Tuning a minibinder against a Vibrio carrier domain

The target, a carrier domain-containing protein from Vibrio, had this sequence: MFLDKDNVEQILLSELKNLGLDDGKINQITSGSDIYSDSGLLDSASLVALIAGLCERIEDEAAQEFDLFSCMDGNFLSHFKNMNTLTDYLVGSLNYA

The starting design was a 63-residue minibinder: SPEEIARRLYREVSEDLALYLLEKFRKDRSAKTRARIEKILRKDLDQFPDSEIIRSVLDEVEN

Modelled complex:
Amino acid sequence: MFLDKDNVEQILLSELKNLGLDDGKINQITSGSDIYSDSGLLDSASLVALIAGLCERIEDEAAQEFDLFSCMDGNFLSHFKNMNTLTDYLVGSLNYA
Amino acid sequence: SPEEIARRLYREVSEDLALYLLEKFRKDRSAKTRARIEKILRKDLDQFPDSEIIRSVLDEVEN
């Protein structure tokens, strides 16, 4: 099953809600606020939880292994800066993996 | 500097990931889970060899 950008965005928003972010923070993220950066809305523990939830949800919906922790490095984390960079990264990873 | 900020953020995630993986390992000690966790932790320890947190978790997972 292919996941397009809209599906990936809905998965991301759902997982952000599962972390306990309120609607105000969700709205900030959809408006372009940073997710993970020196001024981002998530701390490192919340980012780990987000990545774990994304991997689990995407594996279920795409019926393929999707393990972001195995490829994590310093450059990898730049994809988690904001919603657009993360969504583009996830769509690209699913379509060209 | 931007590089120092990025490396600090990477270290913080790597150490919190180690703690997350330890809790996962404590609840599922299967060989598959152990092998995956060891692979991730060794990669991150190579990047942060002075991390007592990552080393301690890897030691527990291996023993």

The site on the target combined a largely nonpolar helical surface, formed by Ser44, Ala45, Leu47, Val48, Ala52, Phe69, Ser70 and Leu77, with loops carrying Tyr36, Ser37, Asp38, Asp67, Met72, Asp73 and Gly74. The binder laid its first helix across this site, while its second reached the stretch from Asp67 to Met72.

Every structure and every effect on binding here was computed by a model, not measured. Each mutant was built on the best design so far, the incumbent, and compared with it.

The first mutant changed leucine 9 to phenylalanine, in the binder's first helix, and the model judged it less likely to bind. Leucine had packed against the target's Tyr36 and Ser37 and made a hydrogen bond involving the backbone with that tyrosine. The ring kept the packing and reached Asp38, but the bond disappeared. The binder's Ile5 and Tyr10 also lost the target's Asp38 and Leu77, respectively, suggesting that the ring disturbed its neighbours.

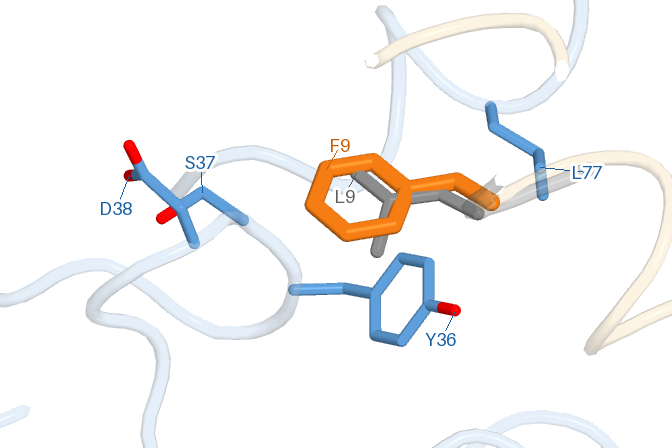
Leucine 9 to phenylalanine beside the target's Tyr36, Ser37, Asp38 and Leu77, with the old side chain gray, the new one orange and target residues blue. These views use one predicted model apiece and draw its polar contacts as dashes; the text counts only contacts that most of the models share.

Changing tyrosine 20 to leucine, farther along that helix, lowered the predicted chance of binding. Tyrosine had spanned the target's Val48, Ala52 and Phe69, whereas leucine touched only Val48. Though hydrophobic, it was probably too short to cover the patch.

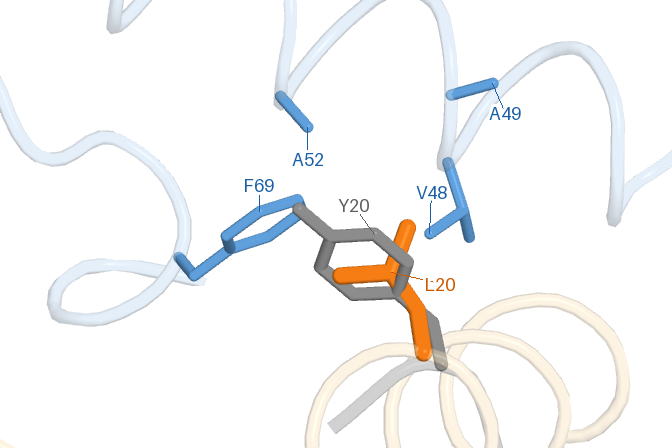
Tyrosine 20 to leucine, with the target's Val48, Ala49, Ala52 and Phe69.

With leucine 9 to tryptophan, the binder was less likely to bind, by the model. Like phenylalanine, tryptophan added packing on the target's Asp38 but gave up the backbone hydrogen bond and the same contacts of the binder's Ile5 and Tyr10. A bigger ring did not make up for those losses.

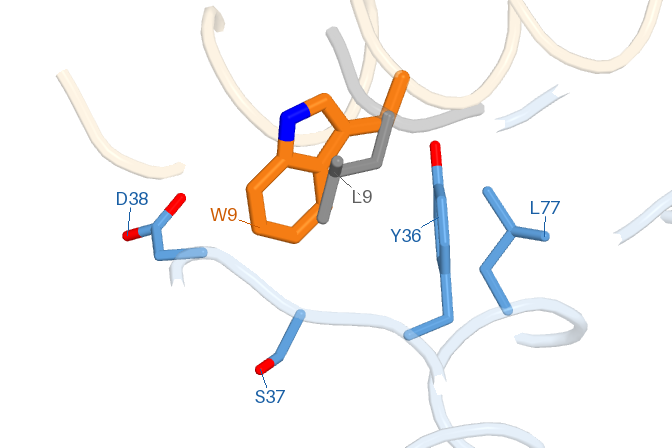
Leucine 9 to tryptophan, with the target's Tyr36, Ser37, Asp38 and Leu77.

Leucine 9 to glutamate made binding less likely in the model. Leucine's contacts vanished, and the new carboxylate sat near the target's Asp38, where like charges would be expected to repel. The binder's Ile5 and Tyr10 lost the same contacts again, and a new salt bridge from its Arg36 to the target's Glu59 did not compensate.

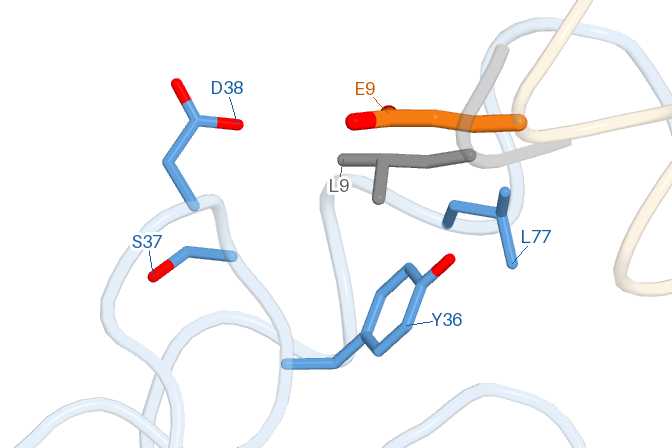
Leucine 9 to glutamate, with the target's Tyr36, Ser37, Asp38 and Leu77.

Next came leucine 17 to phenylalanine, which the model rated less likely to bind. Both first-helix side chains packed against the target's Val48, Phe69 and Met72, so the ring found no new partner. Meanwhile the binder's Ile40, on the second helix, lost its contact with Phe69, perhaps through crowding.

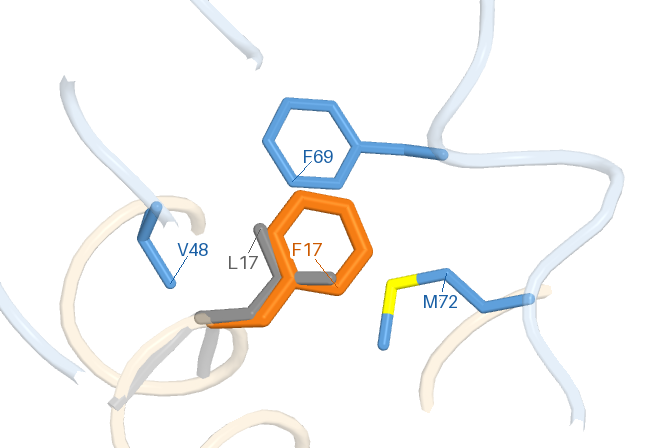
Leucine 17 to phenylalanine, with the target's Val48, Phe69 and Met72.

A double mutant combined valine 13 to leucine with aspartate 16 to tryptophan, both on the first helix. It was far less likely to bind, by the model, which could not place it reliably. Valine had nestled among the target's Tyr36, Ser44, Met72 and Leu77, while aspartate had hydrogen-bonded to Ser44 and the backbone of Ala45. Extra bulk or lost bonds could have been responsible, but the substitutions could not be separated.

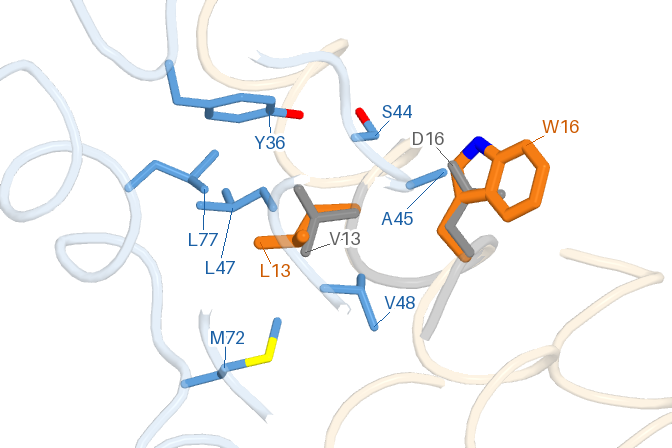
Valine 13 to leucine and aspartate 16 to tryptophan, with target residues including Tyr36, Ser44, Ala45 and Met72.

Pairing leucine 9 to isoleucine with valine 13 to isoleucine left the design far less likely to bind in the prediction, with no dependable bound structure. The original residues had both leaned on the target's Tyr36. Moving a branch at one position and adding a carbon at the other may have spoiled a close fit, though either could have been the cause.

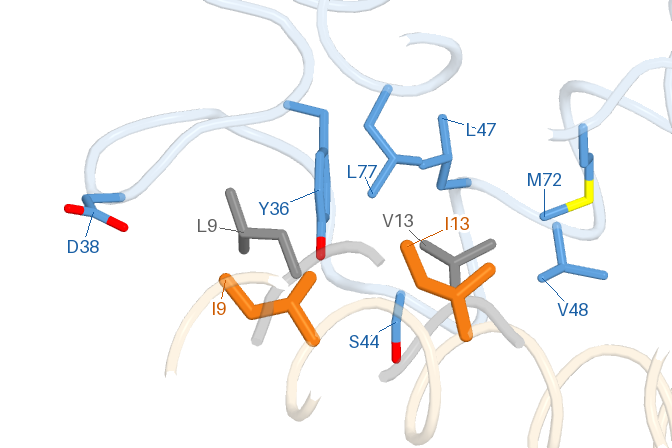
Leucine 9 to isoleucine and valine 13 to isoleucine, with target residues including Tyr36, Ser44, Met72 and Leu77.

For leucine 9 to tyrosine, the model's verdict was less likely to bind. Tyrosine hydrogen-bonded to both the side chain and backbone of the target's Asp38, but lost leucine's backbone bond with Tyr36 and its packing on Ser37. The binder's Ile5 also left Asp38. The new bonds apparently counted for less than leucine's fit.

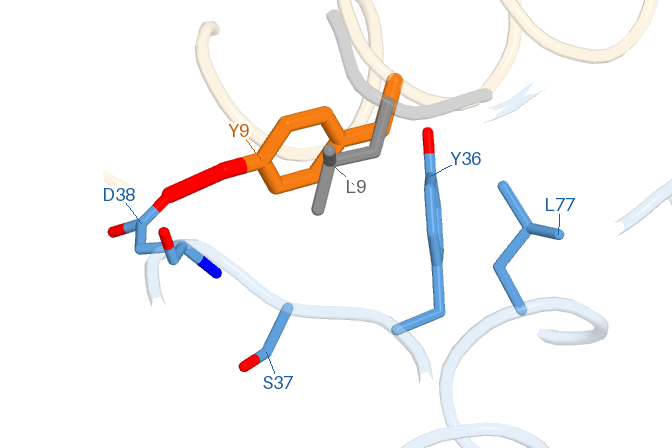
Leucine 9 to tyrosine, with the target's Tyr36, Ser37, Asp38 and Leu77.

Glutamate 12 to valine, in the first helix, sharply reduced the modelled likelihood of binding, and no trustworthy complex emerged. Glutamate had only grazed the target's Tyr36 and Ser44, so the contacts did not explain the drop. Valine's lack of polarity or its poor helix-forming tendency might have mattered.

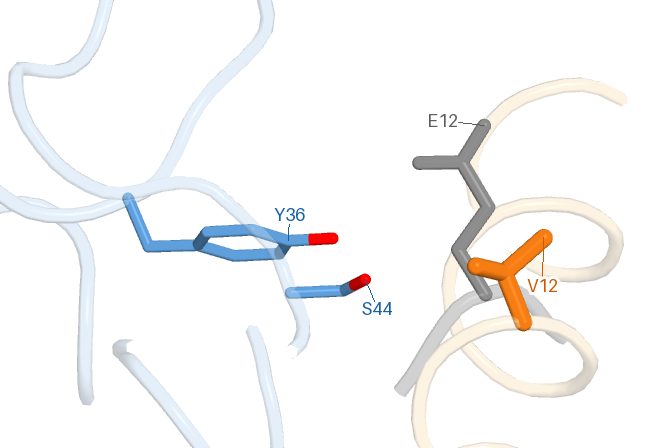
Glutamate 12 to valine, with the target's Tyr36 and Ser44.

The mutant with glutamate 12 to aspartate was more likely to bind, by the model, and became the incumbent. Aspartate kept the negative charge on a side chain one carbon shorter and still just brushed the target's Tyr36 and Ser44. No new contact at this position accounted for the gain.

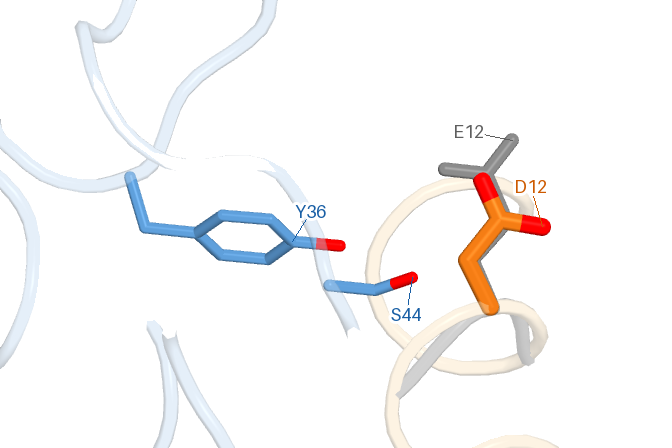
Glutamate 12 to aspartate, with the target's Tyr36 and Ser44.

On this background, tyrosine 20 to asparagine was predicted to be far less likely to bind, and its position on the target was uncertain. A small polar amide replaced the ring over the target's Val48, Ala52 and Phe69. Together with the leucine mutant, this suggested that the patch needed broad hydrophobic cover.

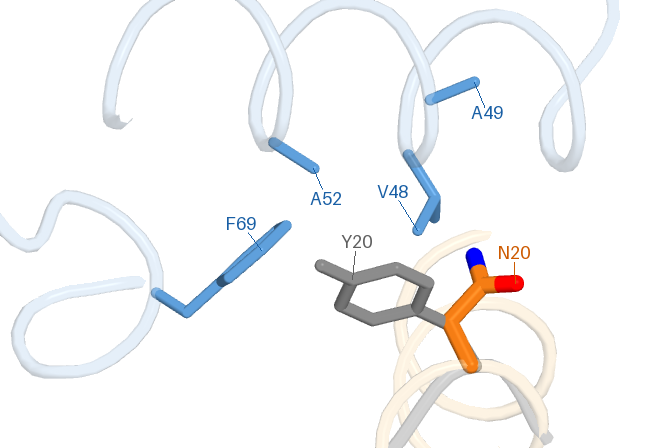
Tyrosine 20 to asparagine, laid onto the earlier design's pose, with the target's Val48, Ala49, Ala52 and Phe69.

Lysine 39 to arginine, on the second helix, left the design about as likely to bind, by the model. Lysine had made no lasting contact, and arginine merely skimmed the target's Ser70. This peripheral swap of one positive charge for another was not kept.

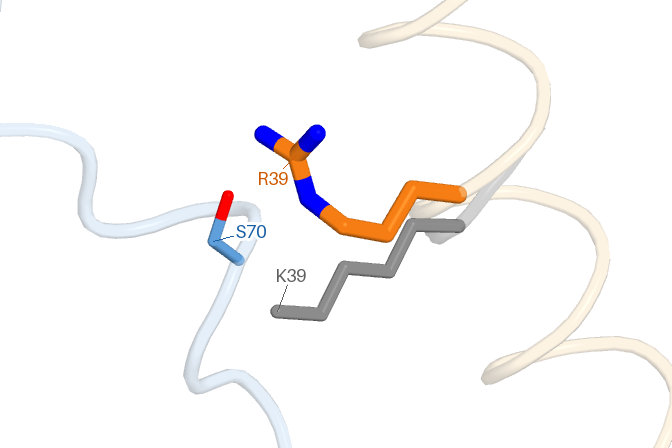
Lysine 39 to arginine, with the target's Ser70.

Arginine 36 to tyrosine, together with lysine 39 to arginine, made binding more likely in the model, and both were carried forward with Asp12. The binder's Arg36 had formed a salt bridge with the target's Asp67; tyrosine instead hydrogen-bonded to that aspartate and packed against it. The binder's Arg39 again only skimmed the target's Ser70. Since that substitution alone had changed little, the tyrosine probably supplied the gain, perhaps because a rigid ring offered more packing than a flexible charged chain.

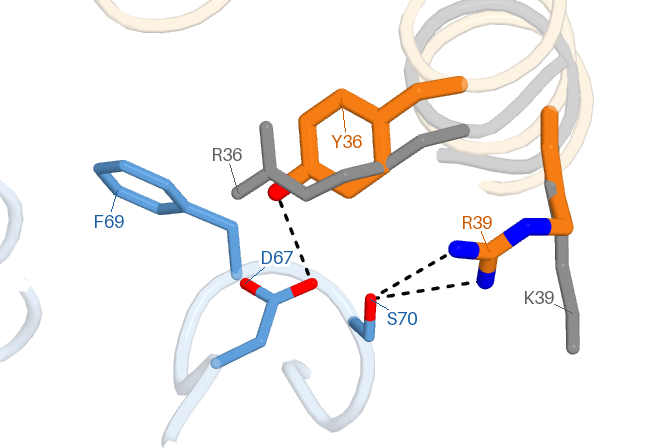
Arginine 36 to tyrosine and lysine 39 to arginine, with the target's Asp67, Phe69 and Ser70.

The model found tyrosine 10 to phenylalanine with aspartate 16 to proline far less likely to bind. Tyrosine had rested on the target's Asp73, Gly74 and Leu77, but phenylalanine held no stable contact. Proline touched the target's Ser44 and Val48 without aspartate's hydrogen bonds. The binder shifted, gaining some contacts while its Leu9 left the target's Tyr36. Proline tends to disrupt helices, but its share of the loss was not isolated.

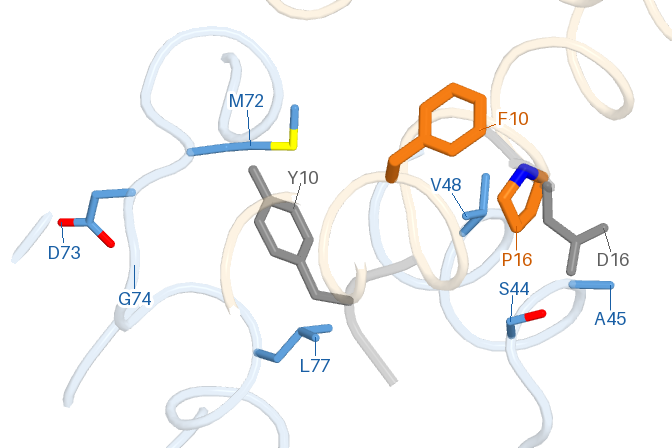
Tyrosine 10 to phenylalanine and aspartate 16 to proline, with target residues including Ser44, Val48, Asp73, Gly74 and Leu77.

When arginine 8 to lysine accompanied aspartate 16 to glutamate, the predicted likelihood of binding fell. In the incumbent, the binder's Arg8 formed a first-helix salt bridge with the target's Asp38, which lysine did not maintain. Glutamate still packed on the target's Ser44 and Ala45 but made neither hydrogen bond. Both substitutions preserved charge yet lost polar contacts, and either could have mattered.

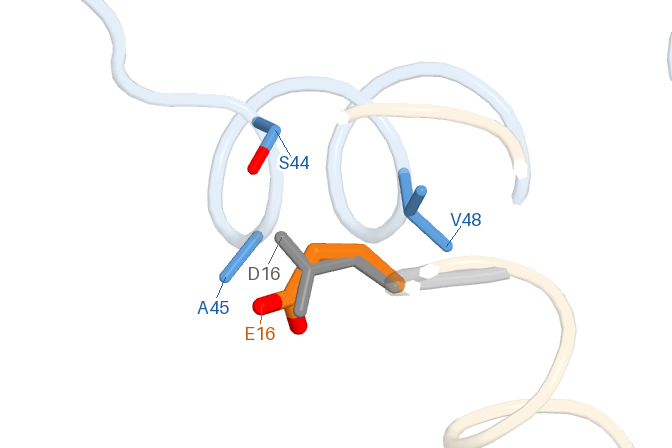
Aspartate 16 to glutamate, with the target's Ser44, Ala45 and Val48.

Leucine 9 to glutamine plus tyrosine 10 to serine gave a mutant less likely to bind, by the model. Glutamine retained only packing on the target's Tyr36, and serine traded the ring's contacts for a faint touch on Leu77. The binder's Val13 also lost the target's Met72. The combined loss of packing offered a plausible explanation.

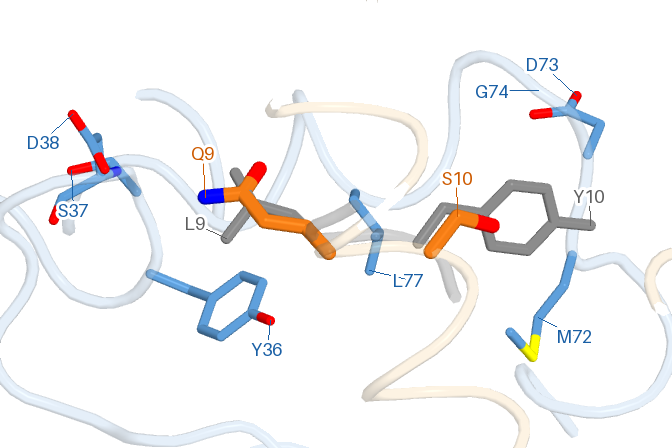
Leucine 9 to glutamine and tyrosine 10 to serine, with target residues including Tyr36, Ser37, Asp73, Gly74 and Leu77.

Isoleucine 5 to threonine, near the start of the first helix, was about as likely to bind in the model, so the incumbent stayed. Both branched side chains packed against the target's Asp38, suggesting that this edge position did not need to be strictly hydrophobic.

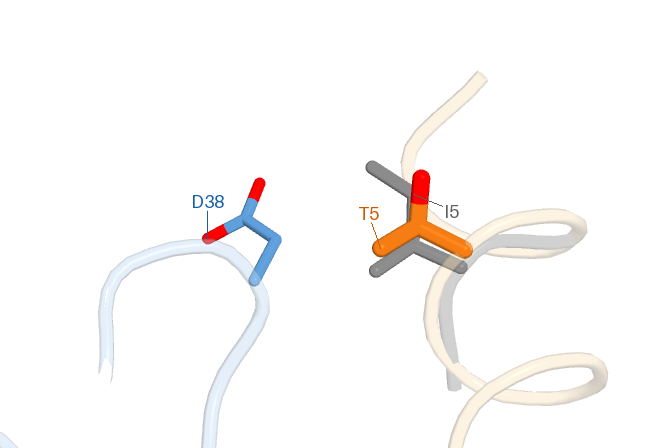
Isoleucine 5 to threonine, with the target's Asp38.

After valine 13 to asparagine, the model rated binding far less likely and gave no convincing placement. Valine had filled the space between the target's Tyr36, Ser44, Met72 and Leu77. An amide in such mostly nonpolar surroundings would probably shed water without finding enough replacement hydrogen bonds.

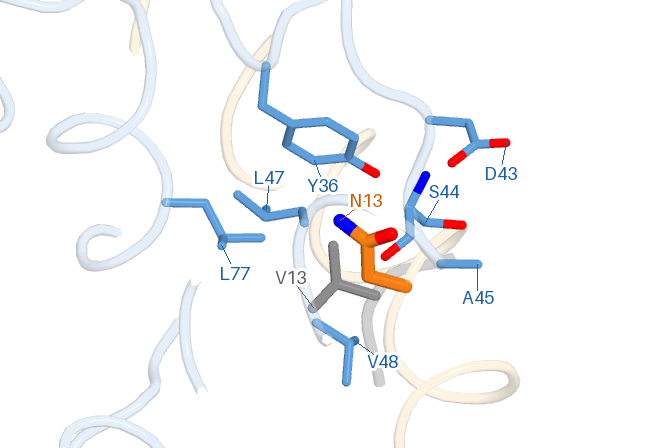
Valine 13 to asparagine, laid onto the earlier design's pose, with target residues including Tyr36, Ser44, Leu47 and Leu77.

Aspartate 16 to alanine was less likely to bind, by the model. Alanine still touched the target's Ser44 but lost the packing on Ala45 and both hydrogen bonds. Because alanine suits helices well, the loss pointed to aspartate's contacts rather than to the fold.

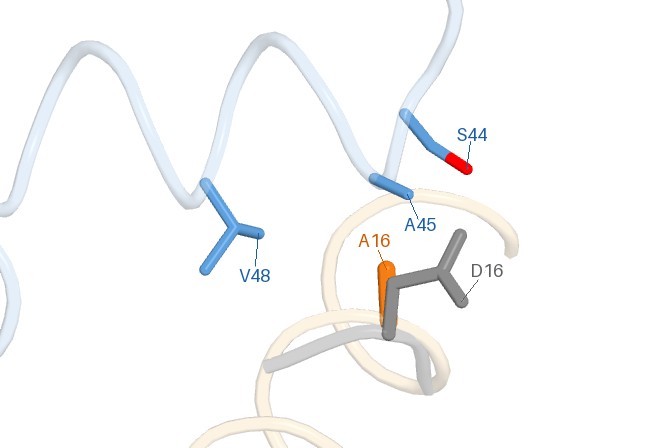
Aspartate 16 to alanine, with the target's Ser44, Ala45 and Val48.

The best design overall therefore carried glutamate 12 to aspartate, arginine 36 to tyrosine and lysine 39 to arginine. By the model, it was far more likely to bind than the starting design, and its interface was predicted with confidence. Its sequence was: SPEEIARRLYRDVSEDLALYLLEKFRKDRSAKTRAYIERILRKDLDQFPDSEIIRSVLDEVEN

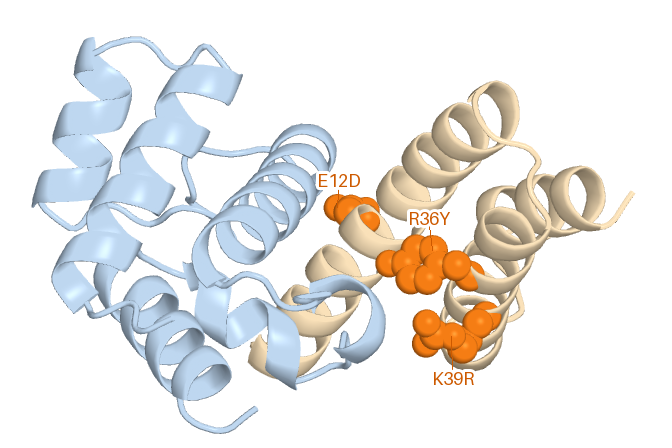
The final complex, with the target pale blue, the binder pale orange and side chains that differ from the start as orange spheres.

For this target, the predictions favored a closely fitted hydrophobic face on the binder's first helix. That meant leucine at position 9 against the target's Tyr36, valine at 13 beside Met72 and Leu77, leucine at 17 against Val48 and Phe69, and the broad ring of tyrosine at 20 over Val48 and Ala52. The binder's Tyr10 completed the face, although it was never changed alone.

Around that face, the predictions favored aspartate at binder position 16, bonding to the target's Ser44 and Ala45, aspartate at 12 for reasons the contacts left unclear, and tyrosine at 36 against the target's Asp67. The binder's Arg8 and Lys43 added polar links to the target's Asp38 and Met72 backbone, though neither was tested alone. Binder positions 5 and 39 tolerated the swaps tried.

What the predictions argued against in the binder was aromatic bulk at 9 or 17, a negative charge at 9, valine at 12, a polar amide at 13, smaller side chains at 20, and giving up the hydrogen bonds at 16.